The starting design is a nanobody that sits against a 3'-5' exonuclease domain-containing protein from leotiomyceta, using both its binding loops (CDRs) and its framework.

The nanobody's sequence: EVQLVESGGGLVQAGGSLRLSCVASGITVETHIMAWYRQPPGNERDWVATIYDEFIKYADSVKGRFTVSRDNAKNTLYLQMNSLEPEDTATYYCWDLQSKIWGQGTLVTVSS

The target's sequence, which may be a single domain of the protein: MATVQNYSVVDTIPALSSLISSLNHLPTDPPSLFFDIEGIKLGRHGSISLMSLYVAPQSTTYIIDVHILSAEAFQVADTNNNSLKNILENADIPKVFFNIRNDSDALYSLYSISINGIIDIQLLELAT

Predicted complex (target, then binder):
């Protein structure tokens, strides 16, 4: 299987829908999804420009261009009616984040996303 | 039984370098989400770096100065620390996310 670190830019709706479909039924122990968010500012005046998503079973980092995709980054559904918003809000899908404190407030106020199932590496907590 | 044993700490002058080791047993570092943390005297434990497969991420305070790596044949995790500063003084711990086991720690003291 692939042993080389790869990344892929996701800046179109078809690419995003394809990525979301590939995230179904991934292992939960250990977590499969590692998020890093850039561009988030405190409170409702911030913006998200990029989201990096490392998918461990695929050994691939996806760079999701939220600046280009805007709200569609979170709302676009795959053929099984899943979306990035659904994944972020699903407590049964563990997601590793590295600094989620103010980022969760921005996600909620900007995109109506109530994140759940978070493992915050800086706080060593599993959010339920 | 999972054990993580850190070593390589010591007294070093500011600007110096140290390499810390974490020898693991009961797990395989190659397939685990491994991390380094540090606890400055009288303070809470702070995250330093995480390594999993080809994914590596560092805390902003150590980027460019610290490098995490591993030797799968020796089942050992490393932290190379360069350009050390007095604020890097701490007990350094390795940690395995999956087993939730900590090492006992190794003390690094950086003098000015």
């Amino acid at each position: 299987m692939a042993t080389v670190q790869n990344y892929s830019v996701v800046d179109t709706i078809p690419a995003l829908s394809s990525l979301i479909s590939s995230l179904n039924h991934l292992p939960t122990d250990p977590p499969s999804l590692f998020f890093d968010i850039e561009g988030i500012k405190l409170g409702r005046h911030g913006s998200i420009s990029l989201m990096s998503l490392y998918v461990a079973p695929q050994s691939t980092t996806y760079i999701i261009d939220v600046h280009i995709l805007s709200a569609e980054a979170f709302q676009v559904a795959d053929t099984n009616n899943n979306s990035l918003k659904n994944i972020l809000e699903n407590a049964d899908i563990p997601k590793v984040f590295f600094n989620i404190r103010n980022d969760s407030d921005a996600l909620y106020s900007l995109y109506s996303i109530s994140i759940n199932g978070i493992i915050d590496i800086q706080l060593l907590e599993l959010a339920t | 039984e999972v054990q993580l044993v850190e070593s390589g700490g010591g007294l070093v002058q500011a600007g110096g370098s140290l390499r810390l080791s974490c020898v693991a047993s009961g797990i395989t570092v190659e397939t685990h989400i491994m991390a380094w943390y540090r606890q400055p005297p009288g303070n809470e434990r702070d995250w330093v770096a995480t390594i999993y497969d080809e994914f590596i991420k560092y805390a902003d305070s150590v980027k460019g100065r610290f490098t995490v790596s591993r030797d799968n044949a020796k089942n050992t995790l490393y932290l190379q620390m360069n350009s050390l500063e007095p604020e890097d003084t701490a007990t350094y711990y390795c940690w395995d996310l999956q087993s939730k086991i900590w090492g006992q720690g190794t003390l690094v003291t950086v003098s000015s």

Numbering runs sequentially along each chain, without an antibody scheme. The binder's Ile33, Tyr52 and Phe55 gather around target Phe34, while binder Lys57 forms a salt bridge with target Asp36 and binder Glu54 lies along target Thr3, Val4 and Gln5. The binder's Tyr37, Trp47, Trp95 and Trp102 cover a largely hydrophobic patch formed by target Phe98, Ile121, Gln122 and Leu124.

All structures here are predictions, and every change in binding is computed from them rather than measured. Each candidate carries mutations made to the parent, the best design so far, and is compared with it.

## Position 56

What happens with leucine in place of Ile56 in CDR2?

The modelled interaction is about as strong as before, so the parent stays. Ile56 has no steady contact with the target, and leucine only grazes target Thr3 and Gln5. Binder Glu54 gains a backbone hydrogen bond to target Gln5, with no evident benefit.

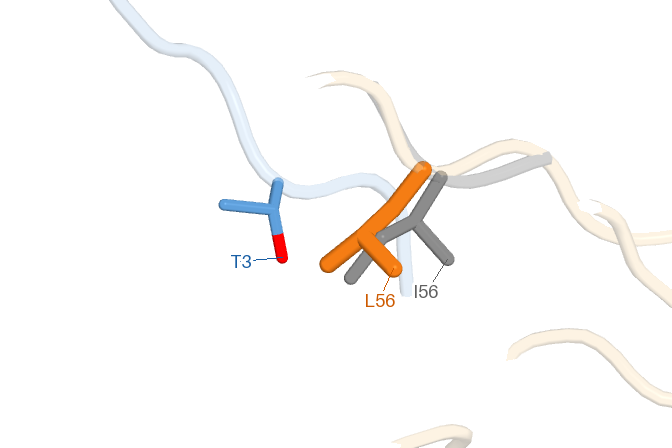
Leucine (orange) in place of Ile56 (gray), with target Thr3 (blue). In every panel, a dashed line is a polar contact in that particular model; some don't hold up in repeat predictions, and the text doesn't count them.

## Position 53

How does glycine in place of Asp53 in CDR2 fare?

It brings a predicted gain and becomes the parent. Aspartate only brushes target Tyr54 and Ser59, and glycine makes no steady contact, so new contacts do not explain the result. Glycine may let the loop bend more comfortably, or spare it a charge with no partner.

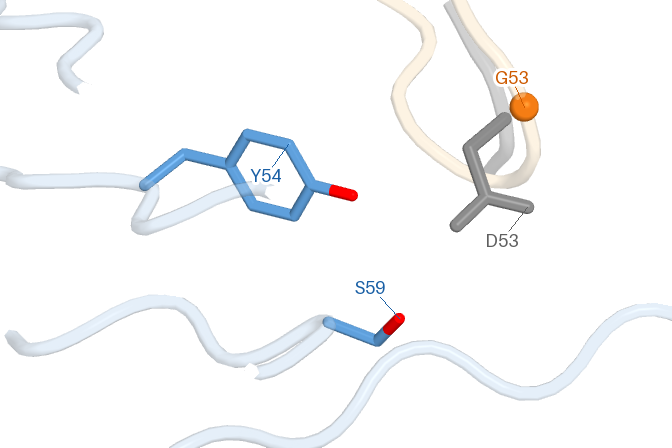
Glycine in place of Asp53, with target Tyr54 and Ser59.

## Position 52

What does leucine in place of Tyr52 do?

The modelled interaction gets weaker, and tyrosine stays. This CDR2 tyrosine rests against target Phe34 and Ala56. Leucine keeps Phe34 but trades Ala56 for target Tyr54, and the pose shifts. A shorter, branched side chain seems unable to fill the space as the flat ring does.

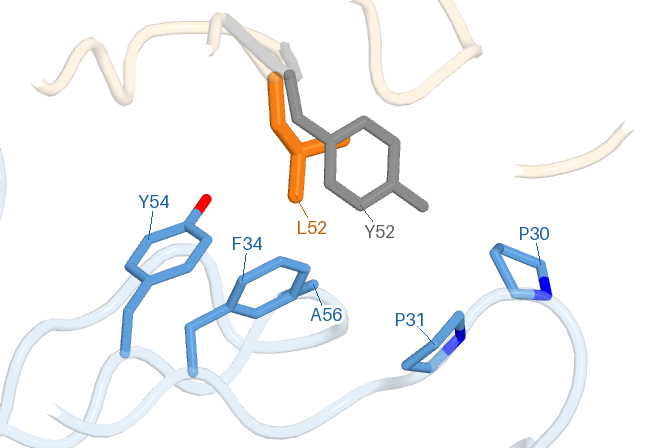
Leucine in place of Tyr52, with target Phe34, Tyr54 and Ala56.

## Position 55

How does leucine in place of Phe55 compare?

The candidate is level with the parent by the score and is not kept. Either side chain at this CDR2 position nestles against target Phe34, Tyr54 and Phe98, suggesting that this aromatic cluster accepts a hydrophobic partner without a ring. Next door, binder Glu54 loses its packing with target Thr3 and gains a backbone hydrogen bond to target Gln5.

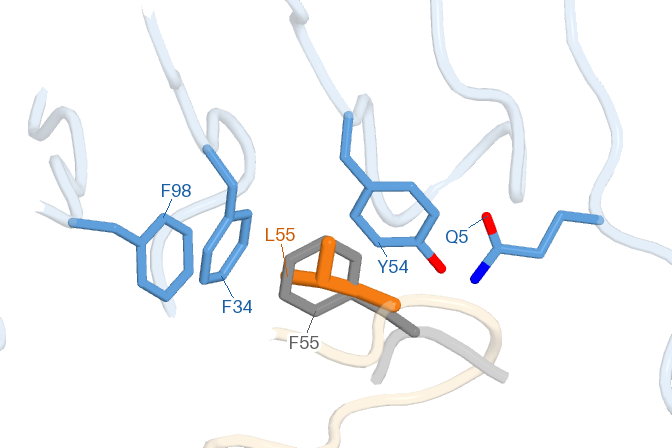
Leucine in place of Phe55, with target Gln5, Phe34, Tyr54 and Phe98.

## Position 52 again

And histidine in place of Tyr52?

Predicted binding hardly moves, and the parent stands. Histidine gives up tyrosine's contact with target Phe34, keeps target Ala56 and adds a backbone hydrogen bond to target Tyr54. Binder Ile33 and Leu97 also settle against target Pro30 and Pro31, respectively. Set beside the leucine result, this suggests that a flat ring reaching Ala56 matters more than hydrophobicity alone.

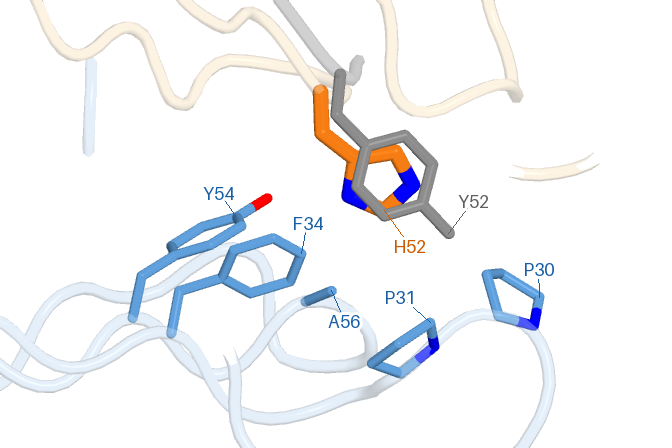
Histidine in place of Tyr52, with target Pro30, Pro31, Phe34, Tyr54 and Ala56.

## Position 95

What comes of phenylalanine in place of Trp95 in CDR3?

There is no clear predicted gain or loss, so tryptophan remains. Both rings lean on target Leu124, and the smaller one appears sufficient to cover it. Binder Ile56 also picks up a contact with target Thr3.

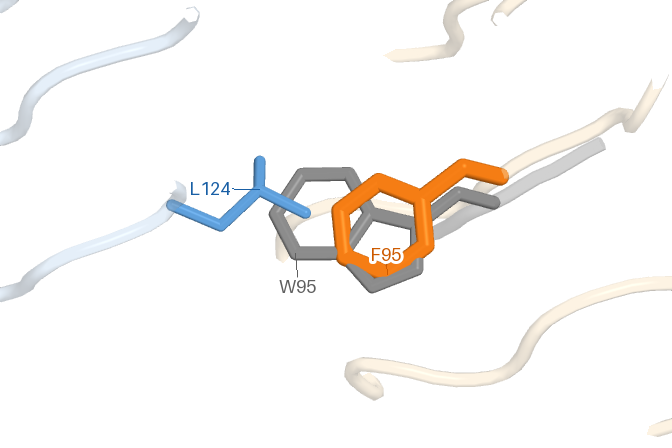
Phenylalanine in place of Trp95, with target Leu124.

## Positions 50, 52 and 54

What if CDR2 takes serine in place of Thr50, tryptophan in place of Tyr52 and aspartate in place of Glu54?

The predicted loss is large, and the candidate is dropped. In the parent, Thr50 skims target Phe98 and Ile121, Tyr52 meets target Phe34 and Ala56, and Glu54 lies against target Thr3. The candidate cannot be placed reliably on the target, so there are no new contacts to interpret. Tryptophan might crowd the site, but no single mutation can be blamed.

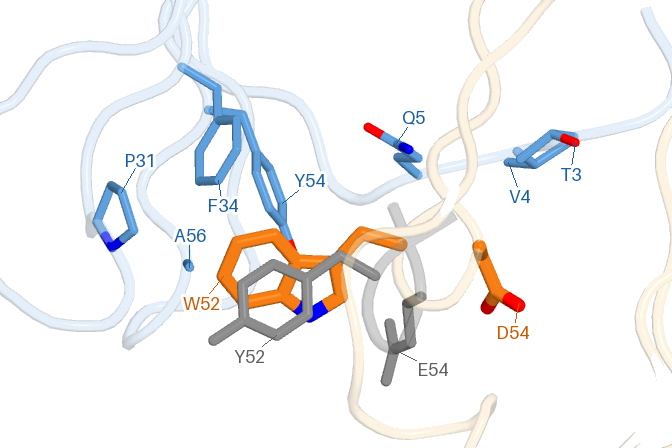
Tryptophan in place of Tyr52 and aspartate in place of Glu54, with target Thr3, Phe34 and Ala56.

## Position 97

Where does alanine in place of Leu97 leave the design?

It is far inferior by the score, so leucine is retained. In the parent this CDR3 leucine only lightly touches target Ile119 and Ile121, and alanine has no steady contact. Elsewhere, binder Ile33, Tyr52 and Glu54 gain contacts with target Pro31, Pro30 and Gln5, respectively. The contacts do not account for so large a drop, though leucine may help support the binder's own loops.

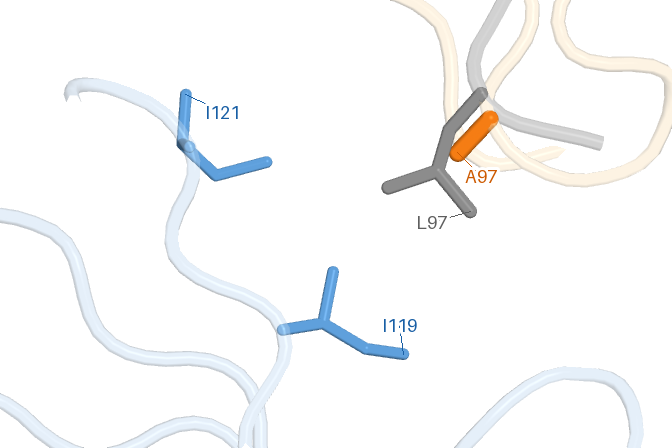
Alanine in place of Leu97, with target Ile119 and Ile121.

## Position 33

What is the effect of tryptophan in place of Ile33 in CDR1?

The modelled interaction gets much weaker, and the mutation is discarded. Isoleucine sits against target Phe34, whereas tryptophan also reaches target Pro31, Val96 and Ile121. Meanwhile binder Glu54 loses touch with target Thr3. The bulky ring may keep the surrounding surfaces from seating well, even though it touches more of the target.

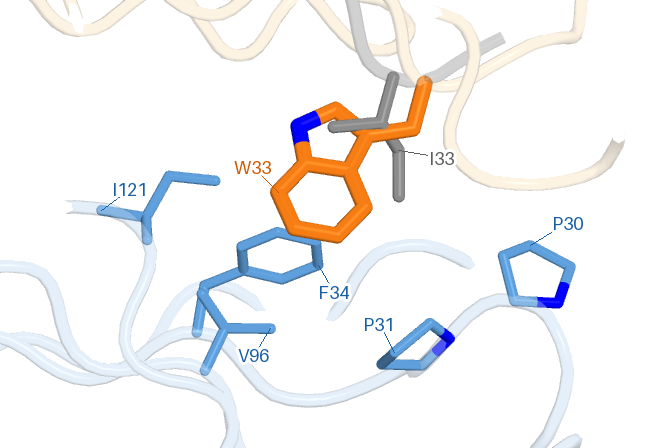
Tryptophan in place of Ile33, with target Pro31, Phe34, Val96 and Ile121.

## Positions 54, 55 and 56

What if CDR2 takes asparagine in place of Glu54, leucine in place of Phe55 and leucine in place of Ile56?

The modelled interaction gets stronger, and this candidate becomes the parent. Where glutamate simply rests on target Thr3, asparagine lies against target Val4 and Ser59 and hydrogen bonds to their backbones. It also makes backbone hydrogen bonds to target Gln5 and Tyr54, and a further hydrogen bond to that tyrosine. Binder Leu55 keeps the contacts with target Phe34, Tyr54 and Phe98, and binder Leu56 grazes target Thr3 and Gln5.

A neutral amide can both donate and accept hydrogen bonds, which plausibly suits exposed backbone. Each leucine alone makes little difference in earlier candidates, but asparagine is not tested without them, so the gain belongs to the set.

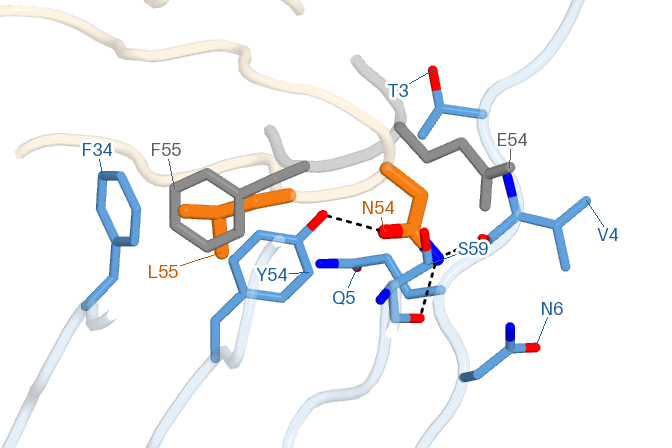
Asparagine in place of Glu54 and leucine in place of Phe55, with target Val4, Gln5, Phe34, Tyr54 and Ser59.

## Positions 51, 52 and 55

How do glycine in place of Ile51, phenylalanine in place of Tyr52 and tyrosine in place of Leu55 fare together?

They produce a large predicted loss and are not kept. In the parent, Ile51 makes no steady target contact, while Tyr52 and Leu55 both press on target Phe34. No trustworthy pose emerges for the candidate, so contacts cannot explain the loss. Glycine might loosen the base of CDR2, but its effect cannot be separated from the other mutations.

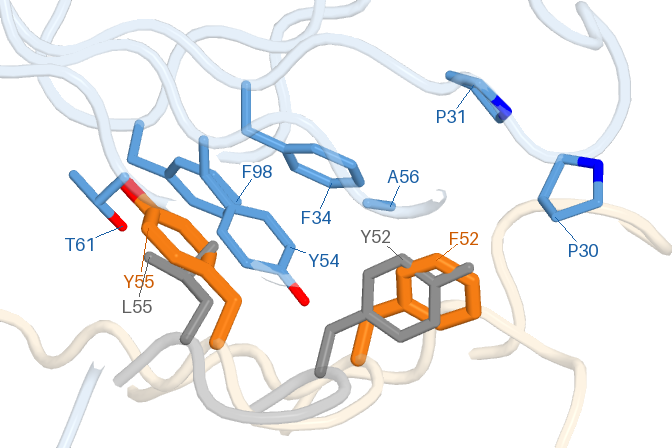
Tyrosine in place of Leu55 and phenylalanine in place of Tyr52, with target Phe34, Tyr54, Ala56 and Phe98.

## Position 51

What about threonine in place of Ile51?

By the score it is roughly a tie, and the parent is unchanged. Neither side chain steadily touches the target. Binder Tyr52 gains a backbone hydrogen bond to target Tyr54 while binder Asn54 loses its own to target Gln5, and these changes may offset each other.

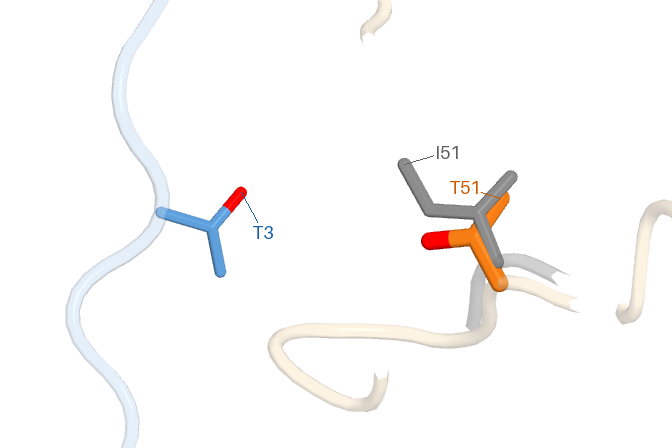
Threonine in place of Ile51, with target Thr3.

## Positions 33, 52 and 97

What follows from arginine in place of Ile33, phenylalanine in place of Tyr52 and asparagine in place of Leu97?

The candidate is far inferior by the score and is set aside. The binder adopts a different pose, with positions 33 and 52 both leaving target Phe34. Arginine forms a salt bridge with target Glu38 and a hydrogen bond to target Ser52, and phenylalanine meets target Val4, Tyr7, Thr61 and Ile63. Asparagine bonds to target Asp36, replacing leucine's light touch on target Ile119 and Ile121. These contacts apparently cannot make up for the original fit, although the responsible mutation is unknown.

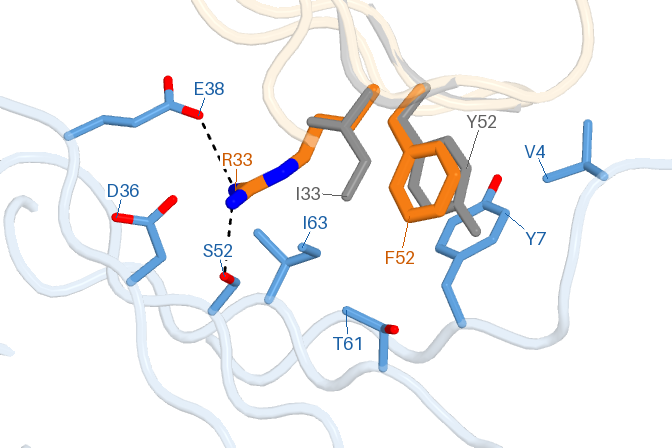
Phenylalanine in place of Tyr52 and arginine in place of Ile33, with the parent laid onto the new pose beside target Val4, Tyr7, Glu38, Ser52 and Ile63.

## Position 54

What does proline in place of Asn54 do?

The result is a predicted loss, so asparagine stays. Proline rests against target Gln5 and Tyr54 but makes none of asparagine's hydrogen bonds, and binder Lys57 loses its packing against target Asp36. With neither a backbone NH nor a polar side chain, proline is probably ill suited to this hydrogen-bonding site.

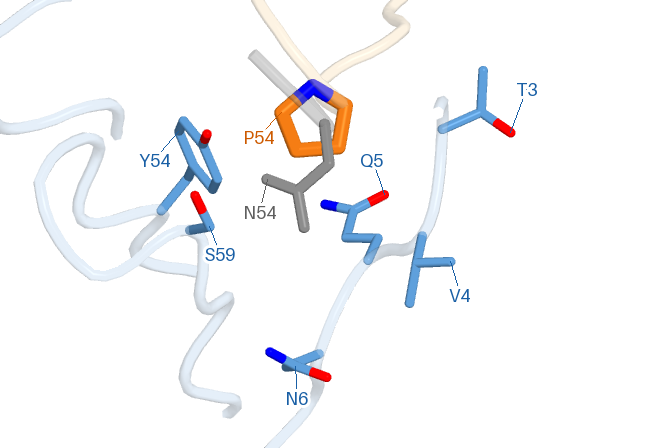
Proline in place of Asn54, with target Val4, Gln5, Tyr54 and Ser59.

## Positions 55, 57 and 97

How does a candidate with phenylalanine in place of Leu55, arginine in place of Lys57 and isoleucine in place of Leu97 compare?

Its modelled interaction is much weaker, and the parent stands. The direct contacts change little: phenylalanine meets the same aromatic cluster, arginine keeps the salt bridge to target Asp36, and isoleucine still brushes target Ile121, though not Ile119. However, binder Asn54 loses its backbone hydrogen bonds to target Gln5 and Tyr54 and its packing with target Ser59. Together, these conservative mutations may nudge CDR2 out of position.

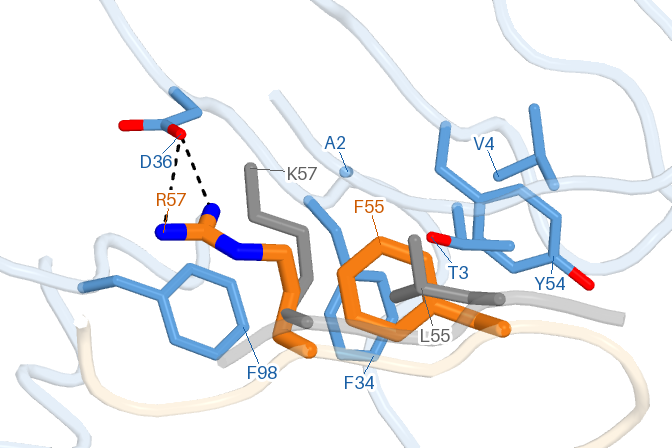
Phenylalanine in place of Leu55 and arginine in place of Lys57, with target Phe34, Asp36, Tyr54 and Phe98.

## Position 52 in the current parent

What does leucine in place of Tyr52 do alongside binder Asn54, Leu55 and Leu56?

Here the predicted loss is large, and tyrosine is kept. Leucine again holds target Phe34 and exchanges target Ala56 for Tyr54. Binder Leu56 gains packing with target Thr3, but binder Asn54 loses its backbone hydrogen bond to target Tyr54. The ring may therefore help align the loop as well as fill space.

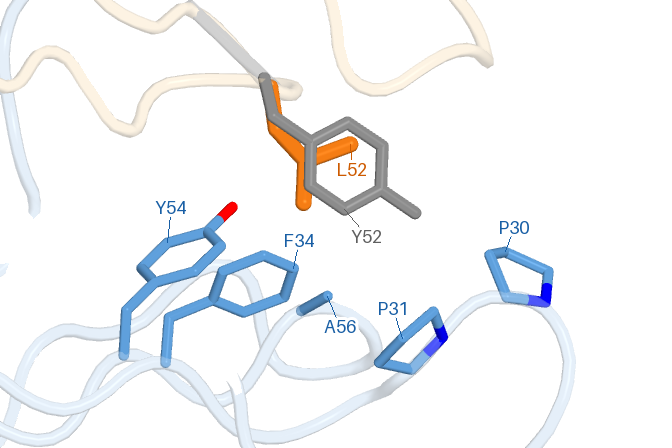
Leucine in place of Tyr52, with target Pro30, Pro31, Phe34, Tyr54 and Ala56.

## The resulting design

The best design overall has glycine in place of Asp53, asparagine in place of Glu54, and leucine in place of both Phe55 and Ile56. It is far superior to the start by the score, and its interface is predicted with moderate confidence.

Its sequence: EVQLVESGGGLVQAGGSLRLSCVASGITVETHIMAWYRQPPGNERDWVATIYGNLLKYADSVKGRFTVSRDNAKNTLYLQMNSLEPEDTATYYCWDLQSKIWGQGTLVTVSS

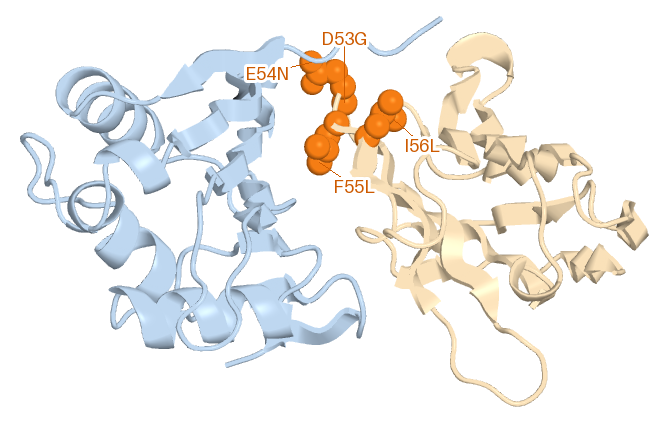
The whole final complex, with the target pale blue, the binder pale orange and the side chains that differ from the start as orange spheres.

What does this target want from a binder?

The predictions favor moderately sized hydrophobic side chains around target Phe34, with isoleucine at binder position 33 and leucine at 55, where phenylalanine does as well in an earlier parent. They also favor a flat ring at binder position 52, tyrosine or histidine, followed by glycine at 53 and, alongside the leucines at 55 and 56, a hydrogen-bonding asparagine at 54. Binder Lys57 pairs with target Asp36, while aromatic side chains at binder positions 37, 47, 95 and 102 cover the patch around target Ile121 and Leu124. Of those aromatics only 95 is varied, and it tolerates phenylalanine.

In the binder, the predictions disfavor tryptophan at 33, leucine at 52, proline at 54 and alanine at 97, where leucine is worth keeping despite its slight contact. They also argue against adding contacts at the expense of the pose or the hydrogen bonds of CDR2.